Scientist: The binder covers a mostly helical surface, edged by loops, on a Fic family toxin from Streptomyces, possibly just one domain of it. The binder is a nanobody, numbered sequentially along its chain.

Target: MDLTIDLPWLLELARTQLGDPDVTDWGALEAARARHCFRVMDGLIYDQPHHRAAALFHSLCRVPALEHSNALFGITVAAGYLHASGRTARFTAKEAADLAEQVTAGDVDIRALADTLKEWTERA

Starting binder: DVQLQASGGGSVQAGGSLRLSCVASQNVLSFISIGWYRQVPGSQRERVALIFLSLIIYAGSVEGRFTISRDNAKNSIYLQMNNLKPEDSAVYYCRAFKLSAYWGQGTQVTVSS

Predicted starting complex, target first:
């Protein structure tokens, strides 16, 4: 089953995990939500859970929606999404921080990000 | 379709201990977060303790005194409450989140001086 999430879901994670930062760009939130579940013709563009998690992660880091903690928001959302999809990612705090910084800097495209997230779901 | 049943409340004197239990109708590992909130009449519910994936978060007022834990075999989480104070008196609720939030019914904790 292809899981898709909504704005209340994103706000729940921001509220409970990031100290409820103000939303400074609602369009950025909606763009991330719309991107991960975008459909053309017969299906989702991001047709695997790790592709959809990457779409969320990439958008939230590259286009800040919150007054602070946007890098942490991206990885928090991706990890929550993968877990809810039955594909828990395993990573250290340093790995998460390093990846989120690289995405924020524009050093990692969405394809490379998806590959990394997939690898993290395959760890023992 | 998710049911949460909280229990273990009661009356104790200040300095005492209680252990709350919450039984879920599905595997507690399947939730993104699961934990405990409390409410005093006339106030909003406040977060007491939360398990988010593998991270445990406590309210500052209970840190060091309360311990949240889970037992996957029994689909349960627990809140061990030590060194209870009168200000800990409240109705305690368990809450889980995956696609939406689910609340259990409350269990009353009363701490007398």
């Amino acid at each position: 089953m292809d899981l898709t999430i909504d704005l209340p879901w994103l706000l729940e994670l921001a509220r409970t995990q990031l100290g409820d930062p103000d939303v400074t760009d609602w369009g950025a939130l909606e763009a991330a939500r719309a991107r991960h579940c975008f459909r053309v013709m017969d299906g989702l563009i991001y047709d695997q859970p790790h592709h959809r998690a990457a779409a969320l992660f990439h958008s939230l880091c590259r286009v800040p929606a919150l007054e602070h903690s946007n890098a942490l928001f991206g990885i928090t959302v991706a990890a929550g999404y993968l877990h809810a999809s039955g594909r828990t990612a395993r990573f250290t705090a340093k790995e998460a921080a390093d990846l989120a910084e690289q995405v924020t800097a524009g050093d990692v495209d969405i394809r490379a990000l998806a590959d990394t997230l997939k690898e993290w779901t395959e760890r023992a | 379709d998710v049911q949460l049943q909280a229990s273990g409340g009661g009356s104790v004197q200040a300095g005492g201990s209680l252990r709350l239990s919450c039984v879920a109708s599905q595997n507690v590992l399947s939730f993104i977060s699961i934990g405990w909130y409390r409410q005093v009449p006339g106030s909003q519910r406040e977060r007491v303790a939360l398990i988010f994936l593998s991270l445990i978060i406590y309210a500052g007022s209970v840190e060091g005194r309360f311990t949240i834990s889970r037992d996957n075999a029994k689909n349960s989480i627990y809140l061990q409450m030590n060194n209870l104070k009168p200000e800990d008196s409240a109705v305690y609720y368990c809450r889980a989140f995956k696609l939406s939030a689910y609340w259990g019914q409350g269990t009353q904790v009363t701490v007398s001086s």

Colleague: Every structure and outcome here is computed, and none has been measured. Each round is compared with the reference, the best design so far.

Scientist: The binder's I32, in CDR1, rests against the target's W9, G80 and A84. What does I32F do to predicted affinity?

Colleague: Lowers it sharply, leaving no reliable pose. The ring is probably too bulky for that space.

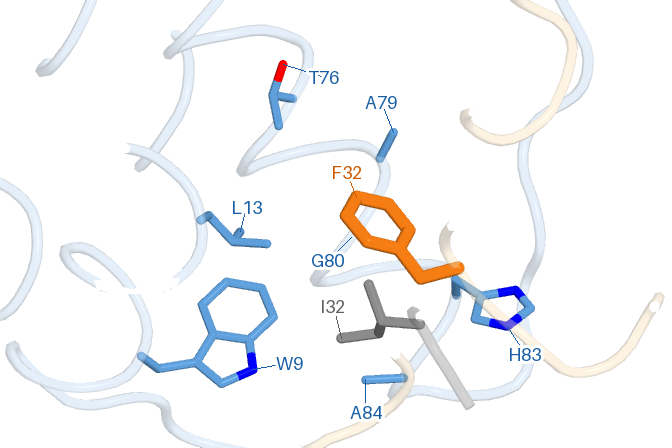
I32F near target W9, G80 and A84, with the old side chain gray, the new one orange and target residues blue. Dashes in these pictures mark polar contacts in a single prediction; the text goes by what most predictions agree on, which may be fewer bonds.

Scientist: The binder's S30 grazes target H83, while L53 in CDR2 lies against A79 and H83. Does S30R+L53Y lose predicted affinity?

Colleague: Yes, a great deal, and the placement becomes uncertain. Both side chains grow, and this round can't separate their effects.

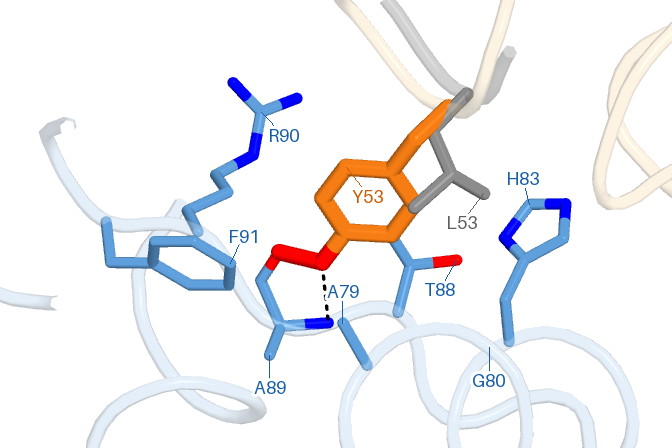
L53Y near target A79, H83 and R90.

Scientist: F97, in the binder's CDR3, contacts target W9 and E12. Rate F97Y: helps, hurts or neutral?

Colleague: It hurts predicted binding. Tyrosine touches the same residues, so the contacts don't explain why.

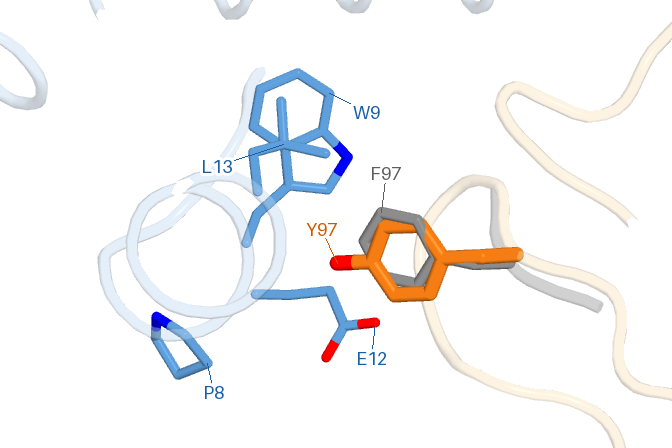
F97Y near target W9, E12 and L13.

Scientist: Judge L53Y alone, at the spot against target A79 and H83. Does modelled binding drop?

Colleague: Yes, steeply, with no dependable pose. Tyrosine alone is enough to do that, perhaps because its ring crowds the helix.

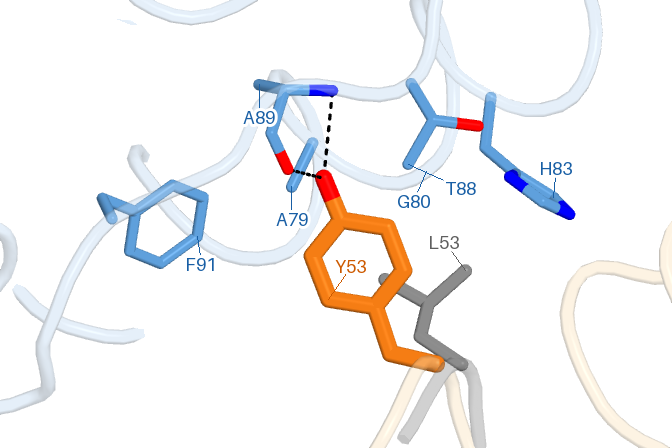
L53Y near target A79, G80 and H83.

Scientist: Besides I32 on target W9, G80 and A84, the binder has F52 on L13, Q17 and T76. What does I32Y+F52H do?

Colleague: Predicted affinity falls heavily, and the binder has no settled position. Another ring at 32 is a likely culprit, but histidine's share is unknown.

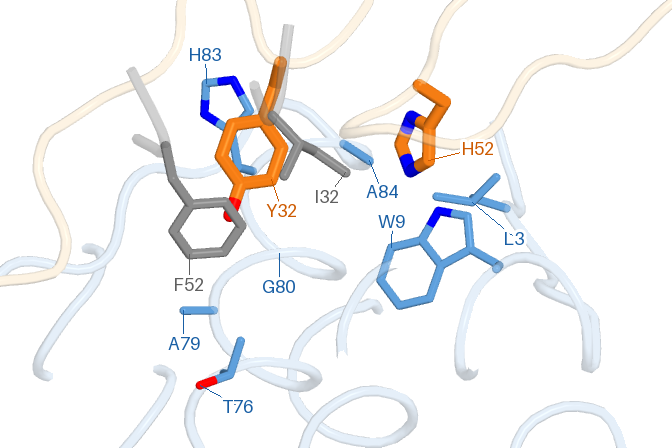
I32Y+F52H near target W9, T76, G80 and A84.

Scientist: The binder's L53 meets target A79 and H83, and S54 has no lasting contact. Does L53I+S54Q lose predicted affinity?

Colleague: No, it gains a lot and becomes the reference. I53 keeps leucine's partners, and Q54 hydrogen-bonds to target R90. Glutamine's longer reach may matter, or isoleucine's shape, but neither swap is isolated.

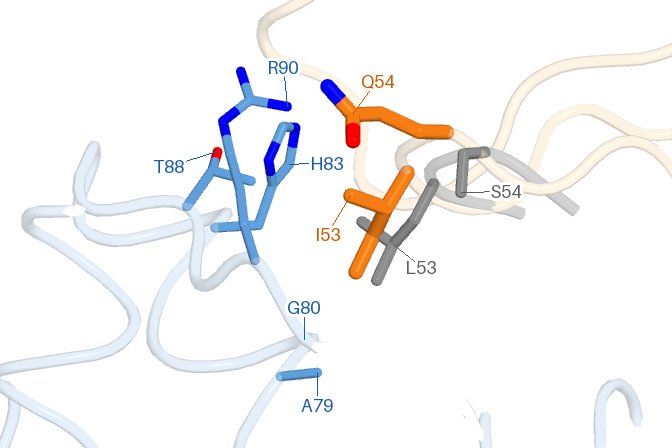
L53I+S54Q near target A79, H83 and R90.

Scientist: In this new reference, I32 still sits on target W9, G80 and A84. How does I32L rate?

Colleague: It hurts predicted binding. Leucine keeps W9 and G80 and reaches L13 and H83, but loses A84. The binder's F97 also loses a contact it had with target L13. The two isomers are similarly hydrophobic, so branching probably decides the fit.

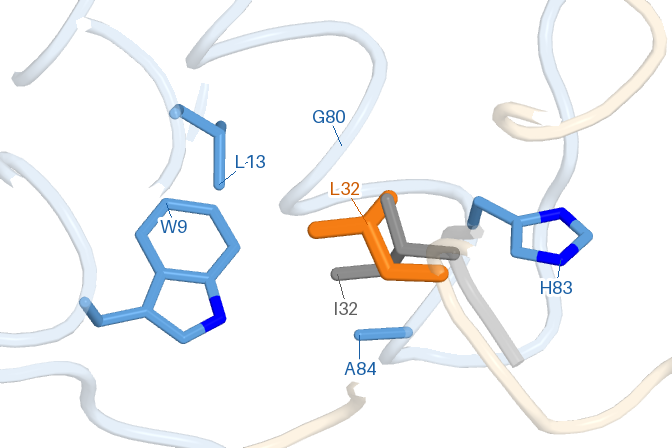
I32L near target W9, L13, H83 and A84.

Scientist: Take I32F on this reference, again replacing the isoleucine against target W9, G80 and A84. Does modelled binding drop?

Colleague: Yes, greatly, and no trustworthy pose emerges. The CDR2 swaps apparently make no room for a ring here.

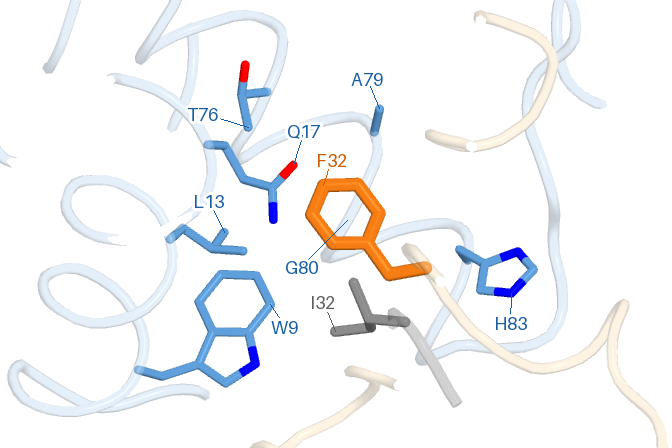
I32F near target W9, G80 and H83.

Scientist: And what does I32Q do among those same target neighbors?

Colleague: It lowers predicted affinity severely, with the pose unresolved. An amide probably lacks good hydrogen-bond partners in this nonpolar spot, so size seems to be only part of the requirement.

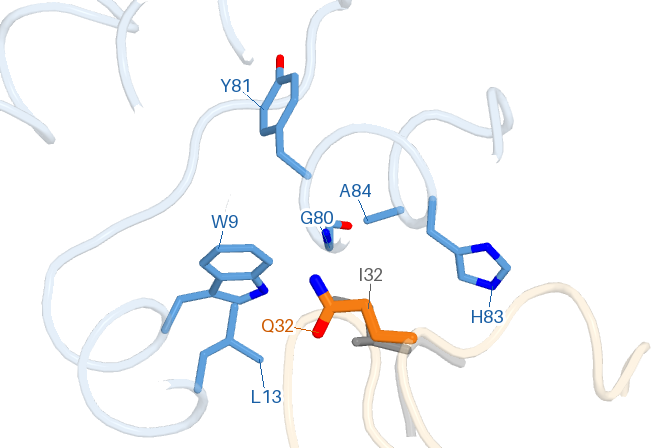
I32Q near target W9, G80 and A84.

Scientist: The binder's K98, in CDR3, has a backbone hydrogen bond to target W9 and leans on A84. Does K98R lose predicted affinity?

Colleague: No, it gains, and we carry it forward. Arginine keeps those contacts and adds a hydrogen bond to A84's backbone, though F97 slips off target L13. Its longer side chain plausibly brings a donor within reach while keeping the positive charge.

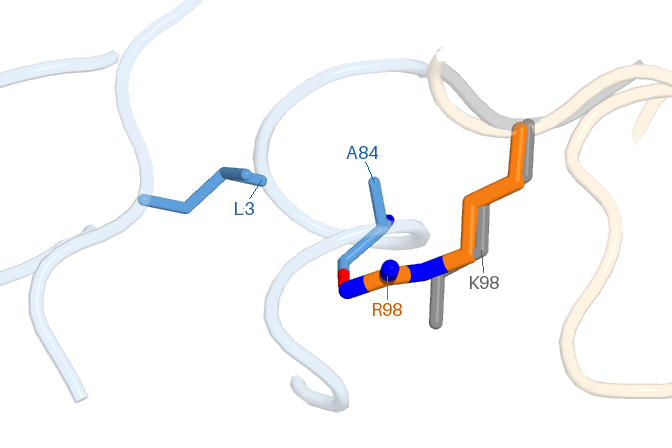
K98R near target L3 and A84.

Scientist: L50, in the binder's CDR2, only brushes target Q17. Rate L50S.

Colleague: It helps predicted binding and joins the reference. Serine has no persistent target contact, but the binder's I32 now also touches target L13 and H83. The benefit may be indirect, with a smaller residue letting the loops settle closer.

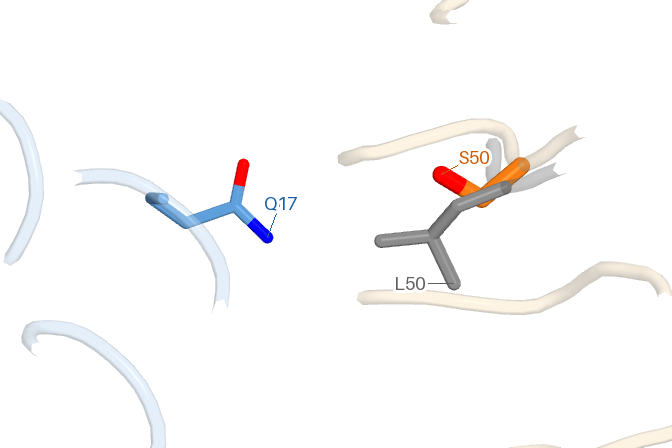
L50S near target Q17.

Scientist: So I32 touches target W9, L13, G80, H83 and A84, while R98 bonds to W9 and A84. Judge I32L+R98K: does modelled binding drop?

Colleague: Yes, it drops. Leucine loses touch with A84, and lysine still rests there but lacks the hydrogen bond to it. Both may contribute, since each was the less favored residue in an earlier single swap.

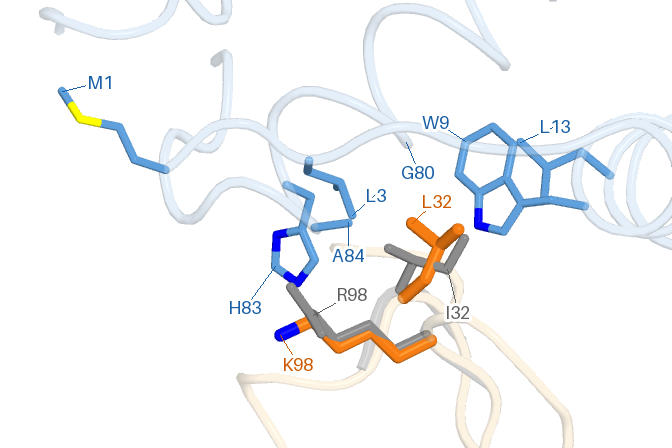
I32L+R98K near target W9, H83 and A84.

Scientist: The binder's R95, in CDR3, forms a salt bridge with target E12 but also sits near the positive R15. What does R95L do?

Colleague: It lowers predicted affinity substantially. Leucine touches target T16 and the binder's S33 gains a hydrogen bond to Q17, but the salt bridge is gone and I32 loses L13 and H83. Pairing with E12 seems to outweigh any repulsion from R15.

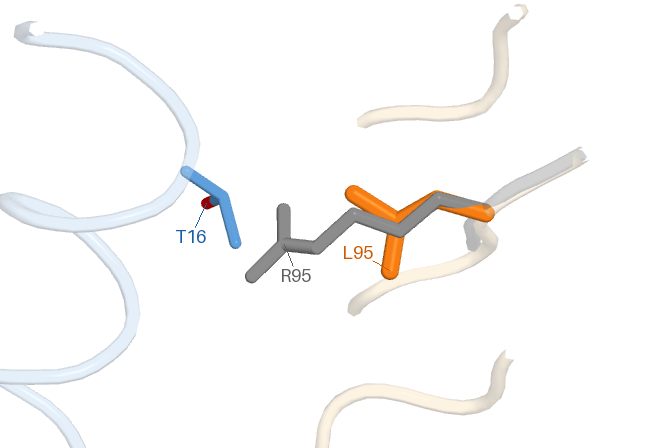
R95L near target T16, with the old binder laid onto the new pose.

Scientist: The binder's F52 lies on target L13, Q17 and T76, and R98 bonds to W9 and A84. Does F52Y+R98G lose predicted affinity?

Colleague: Yes, by a wide margin. Tyrosine keeps its neighbors and adds a hydrogen bond to T76's backbone. Glycine keeps the backbone bond to W9 but loses A84 entirely. That loss, or a floppier loop, could explain the result, though tyrosine can't be judged separately.

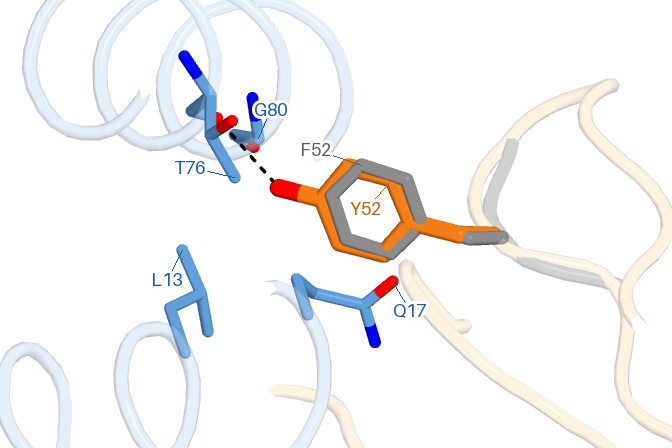
F52Y near target L13, Q17 and T76.

Scientist: I57, in the binder's CDR2, makes only glancing contact with target Q17. Does I57T help, hurt or make no difference?

Colleague: It is predicted to be neutral, so the reference keeps isoleucine. Threonine makes no stable contact, suggesting this peripheral position contributes little.

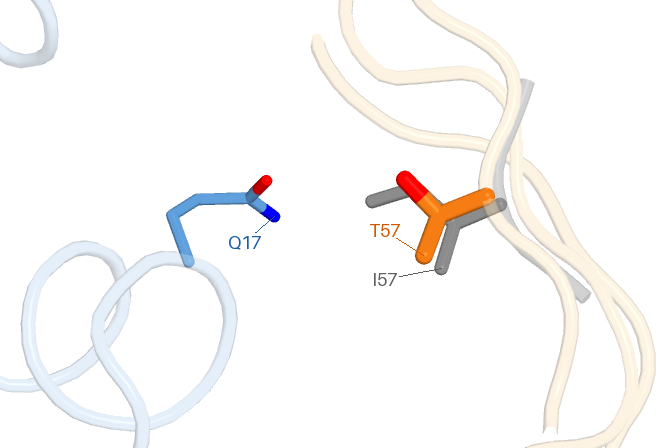
I57T near target Q17.

Scientist: The binder's F97 currently lies against target W9, E12 and L13. With F97I, does modelled binding drop?

Colleague: Yes, dramatically, and the pose can't be trusted. A compact, branched side chain probably can't replace a flat ring against W9. Tyrosine, which keeps the ring, cost less.

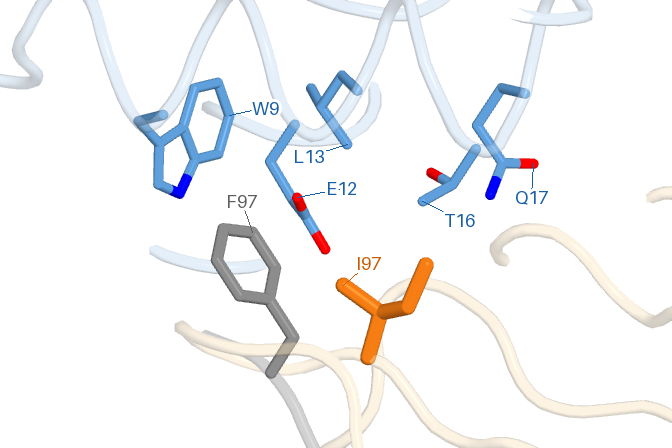
F97I near target W9, E12 and L13.

Scientist: Which design comes out best overall?

Colleague: The one carrying L50S+L53I+S54Q+K98R. It is predicted to bind far better than the start, with a confidently modelled interface.

Final binder: DVQLQASGGGSVQAGGSLRLSCVASQNVLSFISIGWYRQVPGSQRERVASIFIQLIIYAGSVEGRFTISRDNAKNSIYLQMNNLKPEDSAVYYCRAFRLSAYWGQGTQVTVSS

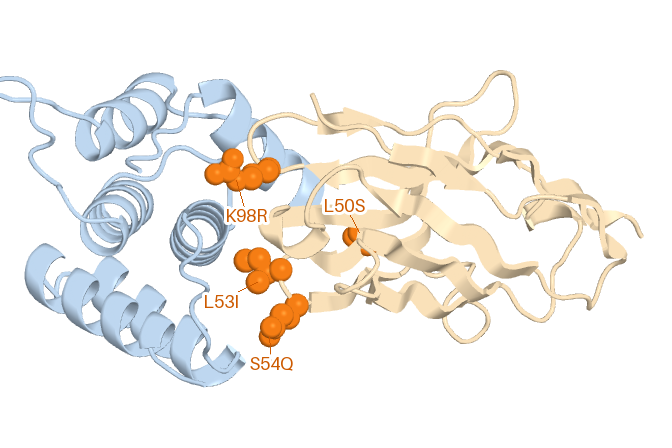
The whole final complex, with the target pale blue, the binder pale orange and side chains that differ from the start as orange spheres.

Scientist: What does this target want from a binder?

Colleague: The predictions favor closely fitted hydrophobic side chains over its helices. That means isoleucine at binder position 32, between target W9, G80 and A84, and phenylalanine at 97, against W9, E12 and L13. F52 covers L13, Q17 and T76, though it is never changed alone.

Around that core, they favor R95 to pair with target E12 and R98 to reach A84's backbone. I53 with Q54 is favored as a pair, covering A79 and H83 and bonding to R90. A small serine beats leucine at 50, while 57 accepts threonine or isoleucine.

The predictions argue against rings or glutamine at 32, tyrosine at 53, isoleucine at 97 and giving up the salt bridge at 95. Even the conservative I32L and F97Y are disfavored, so the core appears to need exact shape as well as nonpolar character.